Scientist: The target is a bacterial CYTH domain-containing protein, possibly just one domain of it. Where does the 63-residue minibinder sit?

Target: MSNIEYEAKIYDVIPADIVAKLARLGAKEIGSYNFRRYVFDTIPATPNRWVRLRSDGQHATLTVKEITAEAIDGTHEWEVEVSDLETTLEILAKIGIKPRGYQENKRQEYNLGGVQVVIDYWPKLKPYIEIEGNSAKEVINTAKLLGYAEDDLTTKNTTELYQDIGIDIEKMLELTFNSVVEDRMFT

Starting binder: MYTEEETKEILDLLFEVQKDRPPEEFLSNASFYLKGFVKANGYPPEKFDEFLEIMKEKYAAKQ

Structure prediction before any mutation:
């Protein structure tokens, strides 16, 4: 896909109300996902490169991500699909690579007239929606279809949303719907 | 079902969301959306064609 993607969030929604609005507007339900991810440092650890082992509930991937200092929107990724999350975790452990963090989130995905609308659930955050379109106008007008105003939109990412409630996700050993465990090195 | 005024507002916003897309994408997205919209709101099936023609007219006029 060669188009620039625009996205914004509306924080603190009531998911049942959003689902009802999307259904009444005729949106297509694309899927529901239960994401689980392990995050690892590289060897040696560097702040601009890390490893992610993630499952959406049906498929799992192993990814190295690397951020360059000069790229405004550039992240380099090396990614493969793996057949089993837990076995891959054990393989990495057997070669000396242990996770530094484990995170969960959930997503419900819809298509509303060619625009992606998702409902995201993260531990400790209020549910939010994210709208992704081909222009800022598409995002804003889709928000209006859902009954929101432009001023309800934020461009904050998930890390920034956590920061607003006093949580630094880089310091969390476990960020799940059942428990949040801070890395004791930071406590 | 939405009122006539609400339906007009929804169709106007749907057009604004899609208006800068290429003609094939506009038509495909509008058709897909309106099939779902008509069914979800209990409109008679002939309303799909009516609403789609409104969207096509708006798209042609934006030139």

Colleague: Its first two helices lie against a site that includes the target's helical residues R24, L25, E138, N141 and L145, strand residues K28 and L112, and a loop at G113 and G114. Every structure and binding outcome here is computed rather than measured.

Scientist: Round one makes L14→I and V17→Q in binder helix 1. L14 grazes target L145, and V17 rests against target N141. What happens?

Colleague: Computed binding goes down, so the starting design remains the current lead. The variant has no reliable pose. A longer, polar side chain may fit poorly at 17, but either edit could be responsible.

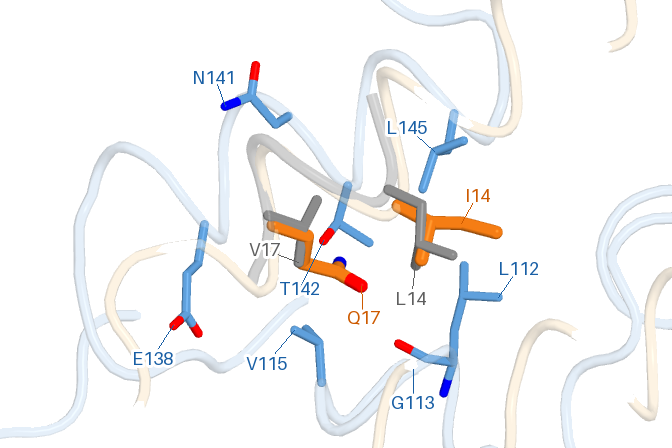
L14→I and V17→Q overlaid on the earlier pose near target N141 and L145, with old side chains gray, new ones orange and target residues blue. In every panel, a dashed line is a polar contact in that particular model; a bond that most other predictions lack is treated as absent in the text.

Scientist: What about F32→E in binder helix 2, where the ring lies against target K28?

Colleague: That is expected to help greatly, and the variant becomes the current lead. E32 makes no lasting target contact, so contacts don't explain the gain. Plausibly, a negative charge suits the nearby lysine better than a ring does.

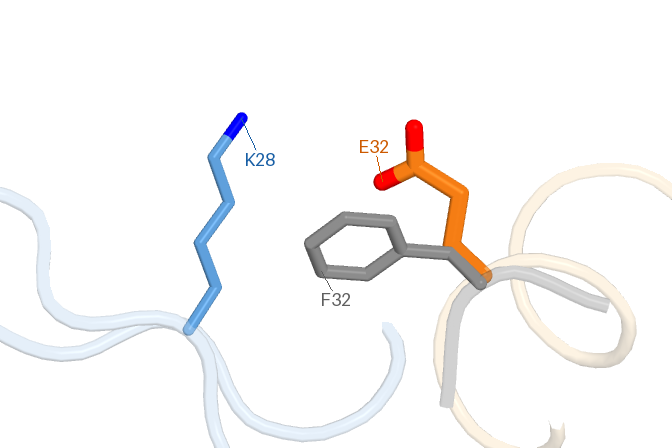
F32→E beside target K28.

Scientist: Next come V17→H and N29→H. Binder V17 touches target E138 and N141, while N29, in helix 2, meets target G113.

Colleague: The variant is far less likely to bind, by the model, and is dropped. No dependable pose emerges. The rings may crowd the interface, though their effects can't be separated.

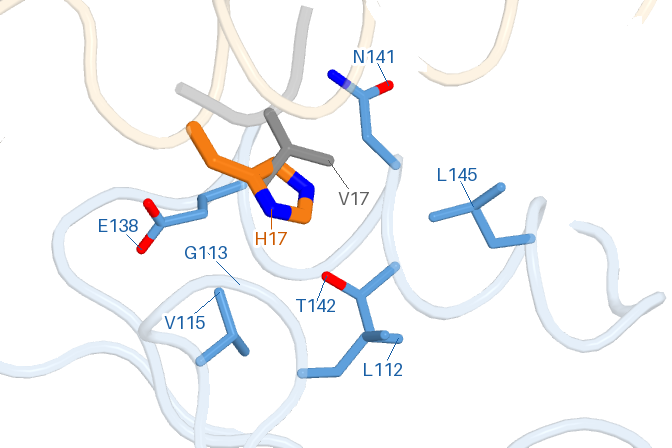
V17→H near target E138 and N141.

Scientist: And F37→M, where binder helix 2 presses on target L25?

Colleague: Computed binding goes up, and M37 is kept. It still touches L25, and binder Y2 gains a hydrogen bond to the target's R24 backbone. Flexible methionine may preserve the hydrophobic contact while letting its neighbors settle.

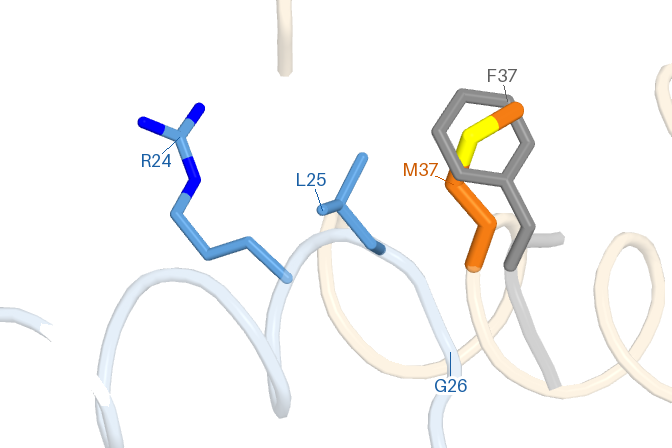
F37→M beside target R24, L25 and G26.

Scientist: How do M1→G and E16→R fare? The binder's first residue brushes target R24, and E16 in helix 1 just reaches target N141.

Colleague: Together they are expected to hurt badly, so neither stays. The binder can't be placed with confidence. Reversing the charge near target K144 could be unfavorable, but the glycine may also matter.

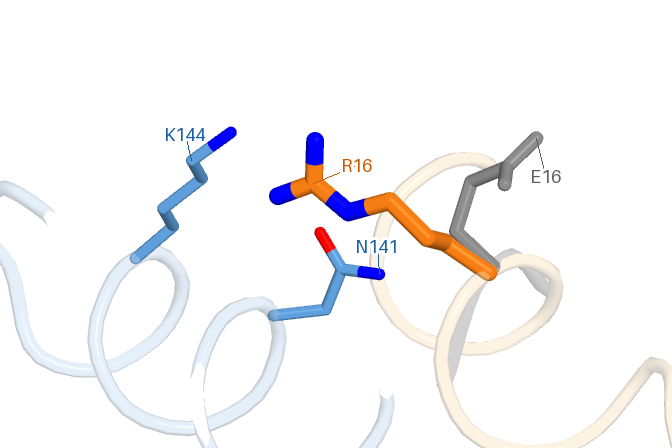
E16→R overlaid on the earlier pose near target N141 and K144.

Scientist: T7→M changes a residue in binder helix 1 with no regular target contact. Does it matter?

Colleague: Computed binding is about level, and the current lead stands. Methionine finds no partner either, probably because this position lies outside the interface.

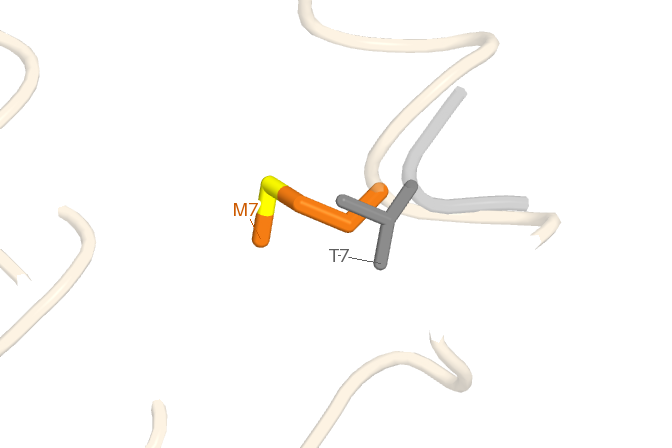
T7→M, with no target residue close enough to draw.

Scientist: What of Q18→M? This glutamine in binder helix 1 hydrogen-bonds to the backbone of target G113.

Colleague: Computed binding goes down sharply, so Q18 stays. Methionine leans on G113 without the hydrogen bond, and nearby contacts shift. The loop's backbone seems to need a polar partner, which packing can't replace.

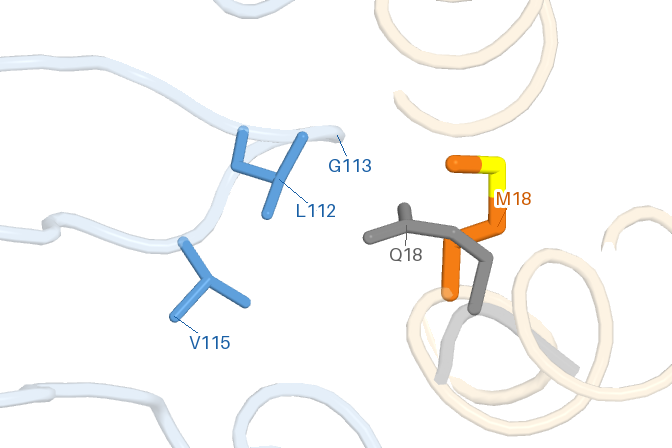
Q18→M near target L112, G113 and V115.

Scientist: Now Y2→E and N41→E. Binder Y2, in the opening loop, lies against target R24, and N41 in helix 2 hydrogen-bonds to that arginine's side chain. Both also bond to its backbone.

Colleague: By the model, this variant is much less likely to bind, and it is set aside. E41 forms a salt bridge with R24, but E2 loses touch and both original bonds to the backbone disappear. Glutamate can't donate hydrogen bonds as the old side chains can, and charge pairing apparently doesn't compensate. Neither edit is isolated here.

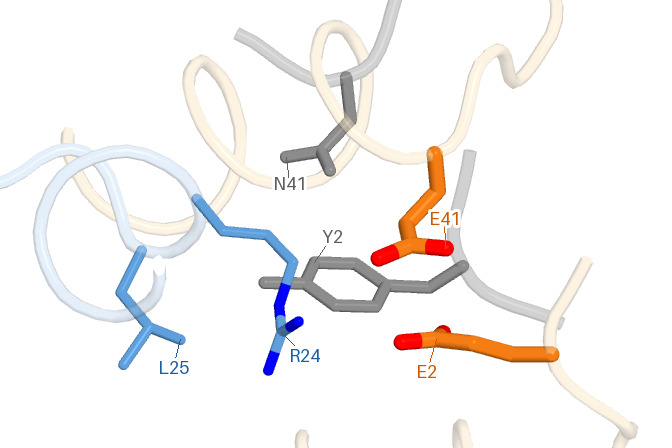
Y2→E and N41→E around target R24 and L25.

Scientist: R21→L alters a binder loop. The arginine touches target G114, hydrogen-bonds to its backbone and forms a salt bridge with target E138. What follows?

Colleague: The edit is expected to hurt severely and isn't kept. There is no trustworthy pose, but leucine can supply neither polar interaction, which likely explains the loss.

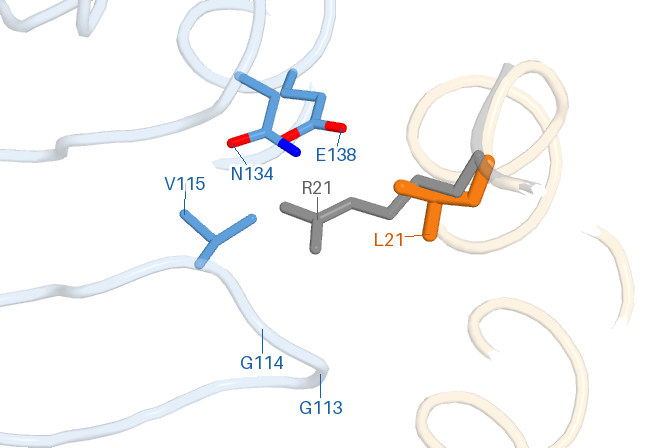
R21→L overlaid on the earlier pose near target G114 and E138.

Scientist: And Q18→L, at the binder glutamine that bonds to target G113's backbone?

Colleague: Computed binding falls steeply, leaving the current lead in place. Leucine only skims G113, and binder N29 also loses a hydrogen bond to that backbone. With methionine faring similarly, the amide looks like the important feature.

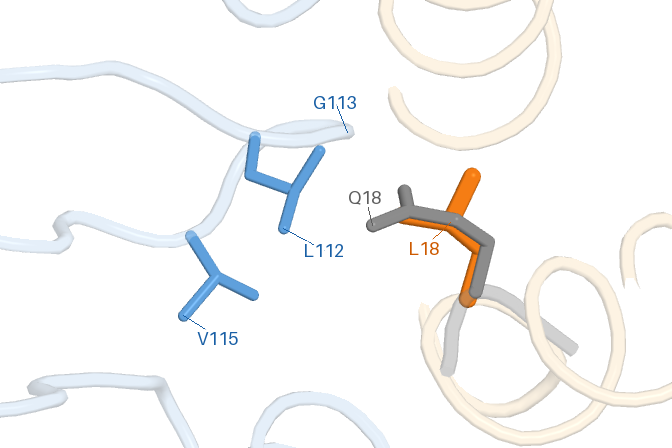
Q18→L near target L112, G113 and V115.

Scientist: In binder helix 1, I10 lightly touches target L25 and L145. What does I10→Y do?

Colleague: It makes the design far less likely to bind, by the model, so I10 remains. Tyrosine contacts both leucines and hydrogen-bonds to L25's backbone, while binder L14 and V17 lose contact with target L145 and E138, respectively. Its bulk may displace the helix, though the contacts alone don't settle that.

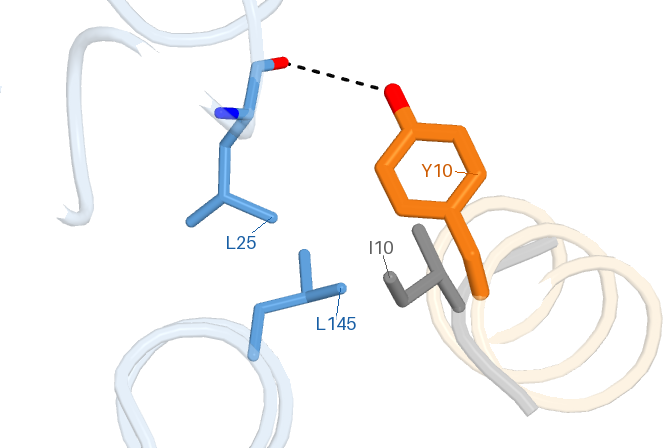
I10→Y with target L25 and L145.

Scientist: This round pairs Y2→F with Y33→V. Binder Y2 lies against target R24 and bonds to its backbone, and Y33 in helix 2 rests on target G113.

Colleague: The pair is expected to help, and both edits join the current lead. F2 still lies against R24, without the hydrogen bond, and V33 meets target L112. Binder I10 now packs against target L25, and binder E16 against target N141. The smaller valine may allow a closer fit, but neither edit can take sole credit.

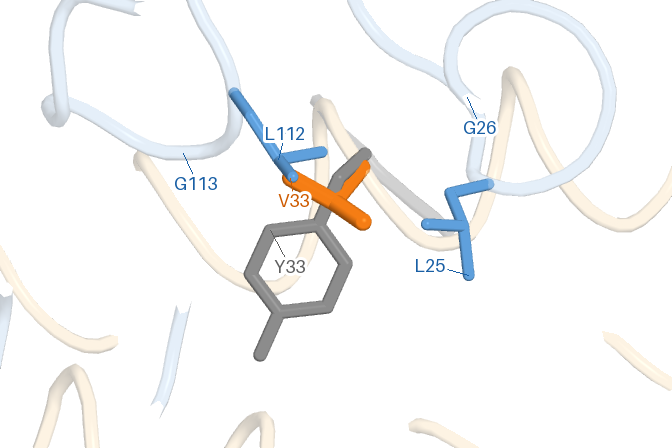
Y33→V near target L25, L112 and G113.

Scientist: What about F2→L and M37→R, at the binder residues covering target R24 and L25, respectively?

Colleague: Computed binding goes down, and both are discarded. L2 has no stable contact. R37 keeps touching L25 and bonds to R24's backbone, while binder N29 loses its bond to target G113. Losing the ring, placing a charge beside leucine, or both could account for it.

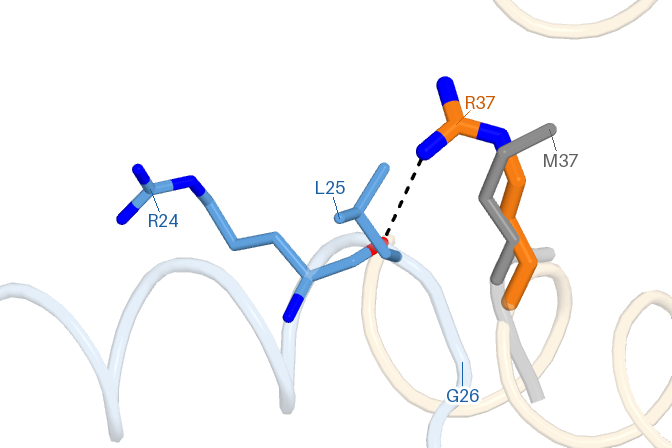
M37→R beside target R24, L25 and G26.

Scientist: A61→E is in binder helix 3, where alanine has no consistent target contact. Any effect?

Colleague: The variant is about as likely to bind, by the model, and isn't adopted. E61 also lacks a partner, and is presumably too distant to matter.

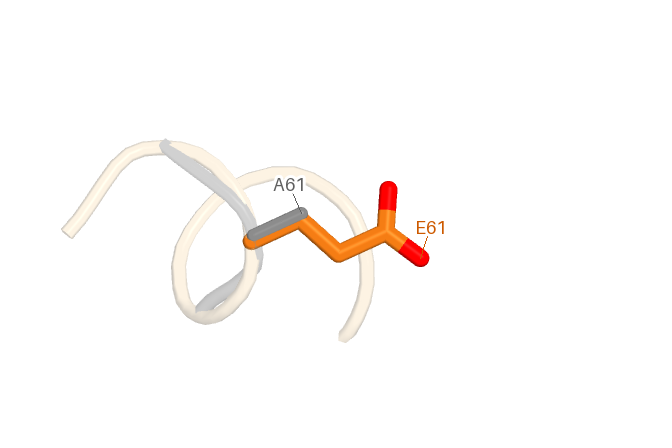
A61→E, with no target residue within drawing range.

Scientist: And F2→M alone, replacing the binder ring that lies on target R24?

Colleague: Computed binding hardly moves, so F2 stays. Methionine only grazes R24, which suggests that a ring isn't essential here. That points some suspicion toward the partner edits in the rounds with glutamate or leucine at this position.

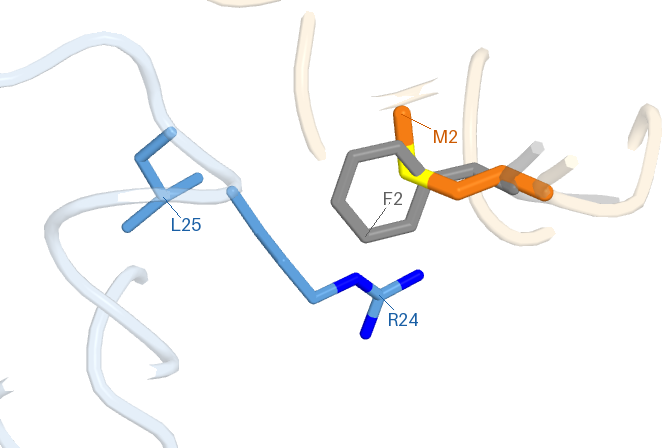
F2→M near target R24 and L25.

Scientist: Take L13→I with K62→Y. L13 in binder helix 1 sits against target K144 and L145, while K62 in helix 3 has no steady partner.

Colleague: They are expected to make little difference, and the current lead holds. I13 keeps both contacts and adds target N141, while Y62 stays unengaged. A similarly sized hydrophobic residue seems to do the same job at 13.

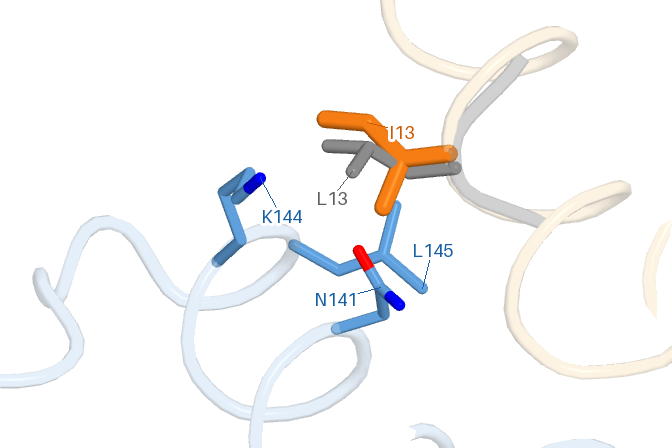
L13→I beside target N141, K144 and L145.

Scientist: What happens with R21→E? The binder's arginine bonds to target G114's backbone and pairs with target E138.

Colleague: Computed binding goes far down, and R21 is retained. Glutamate loses both interactions and puts a negative charge near E138. Repulsion may contribute, but neutral leucine also fares badly, so losing arginine's interactions is the likelier shared cause.

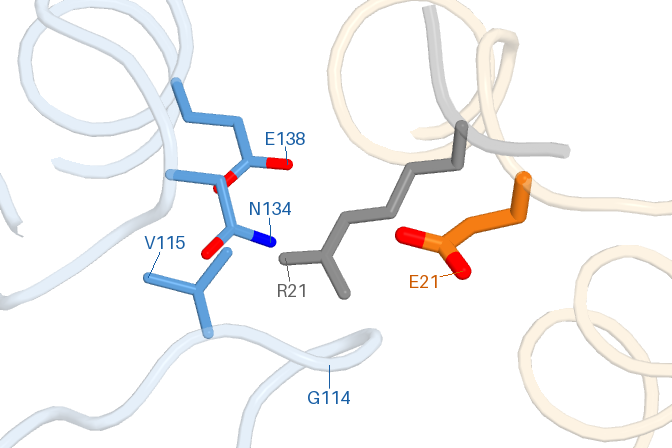
R21→E near target G114 and E138.

Scientist: Which design ranks best overall?

Colleague: The one carrying Y2→F, F32→E, Y33→V and F37→M. By the model, it is far more likely to bind than the start. Its interface is confidently predicted, and here binder E32 does form a salt bridge with target K28.

Its sequence: MFTEEETKEILDLLFEVQKDRPPEEFLSNASEVLKGMVKANGYPPEKFDEFLEIMKEKYAAKQ

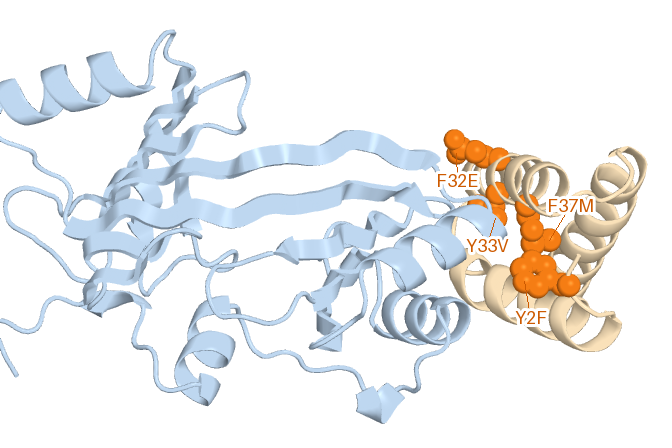
The final complex, with the target pale blue, the binder pale orange and side chains that differ from the start as orange spheres.

Scientist: So what does this target want from a binder?

Colleague: The predictions favor polar anchors at the target's glycine loop: binder Q18 and N29 bonding to G113's backbone, and binder R21 reaching both G114 and E138. Across the site, they favor glutamate at binder position 32 near target K28, methionine at 37 on target L25, and probably asparagine at 41 for target R24. Modest hydrophobic side chains at binder positions 10, 13, 14, 17 and 33 complete the interface, though much of that evidence comes from paired edits. Position 2 accepts phenylalanine or methionine, and 7, 61 and 62 seem to matter little.

The predictions argue against hydrophobic replacements for Q18, giving up R21, and tyrosine at 10, with a more tentative warning against larger polar residues at 17. An added contact or salt bridge isn't necessarily expected to help when existing interactions are lost along the way.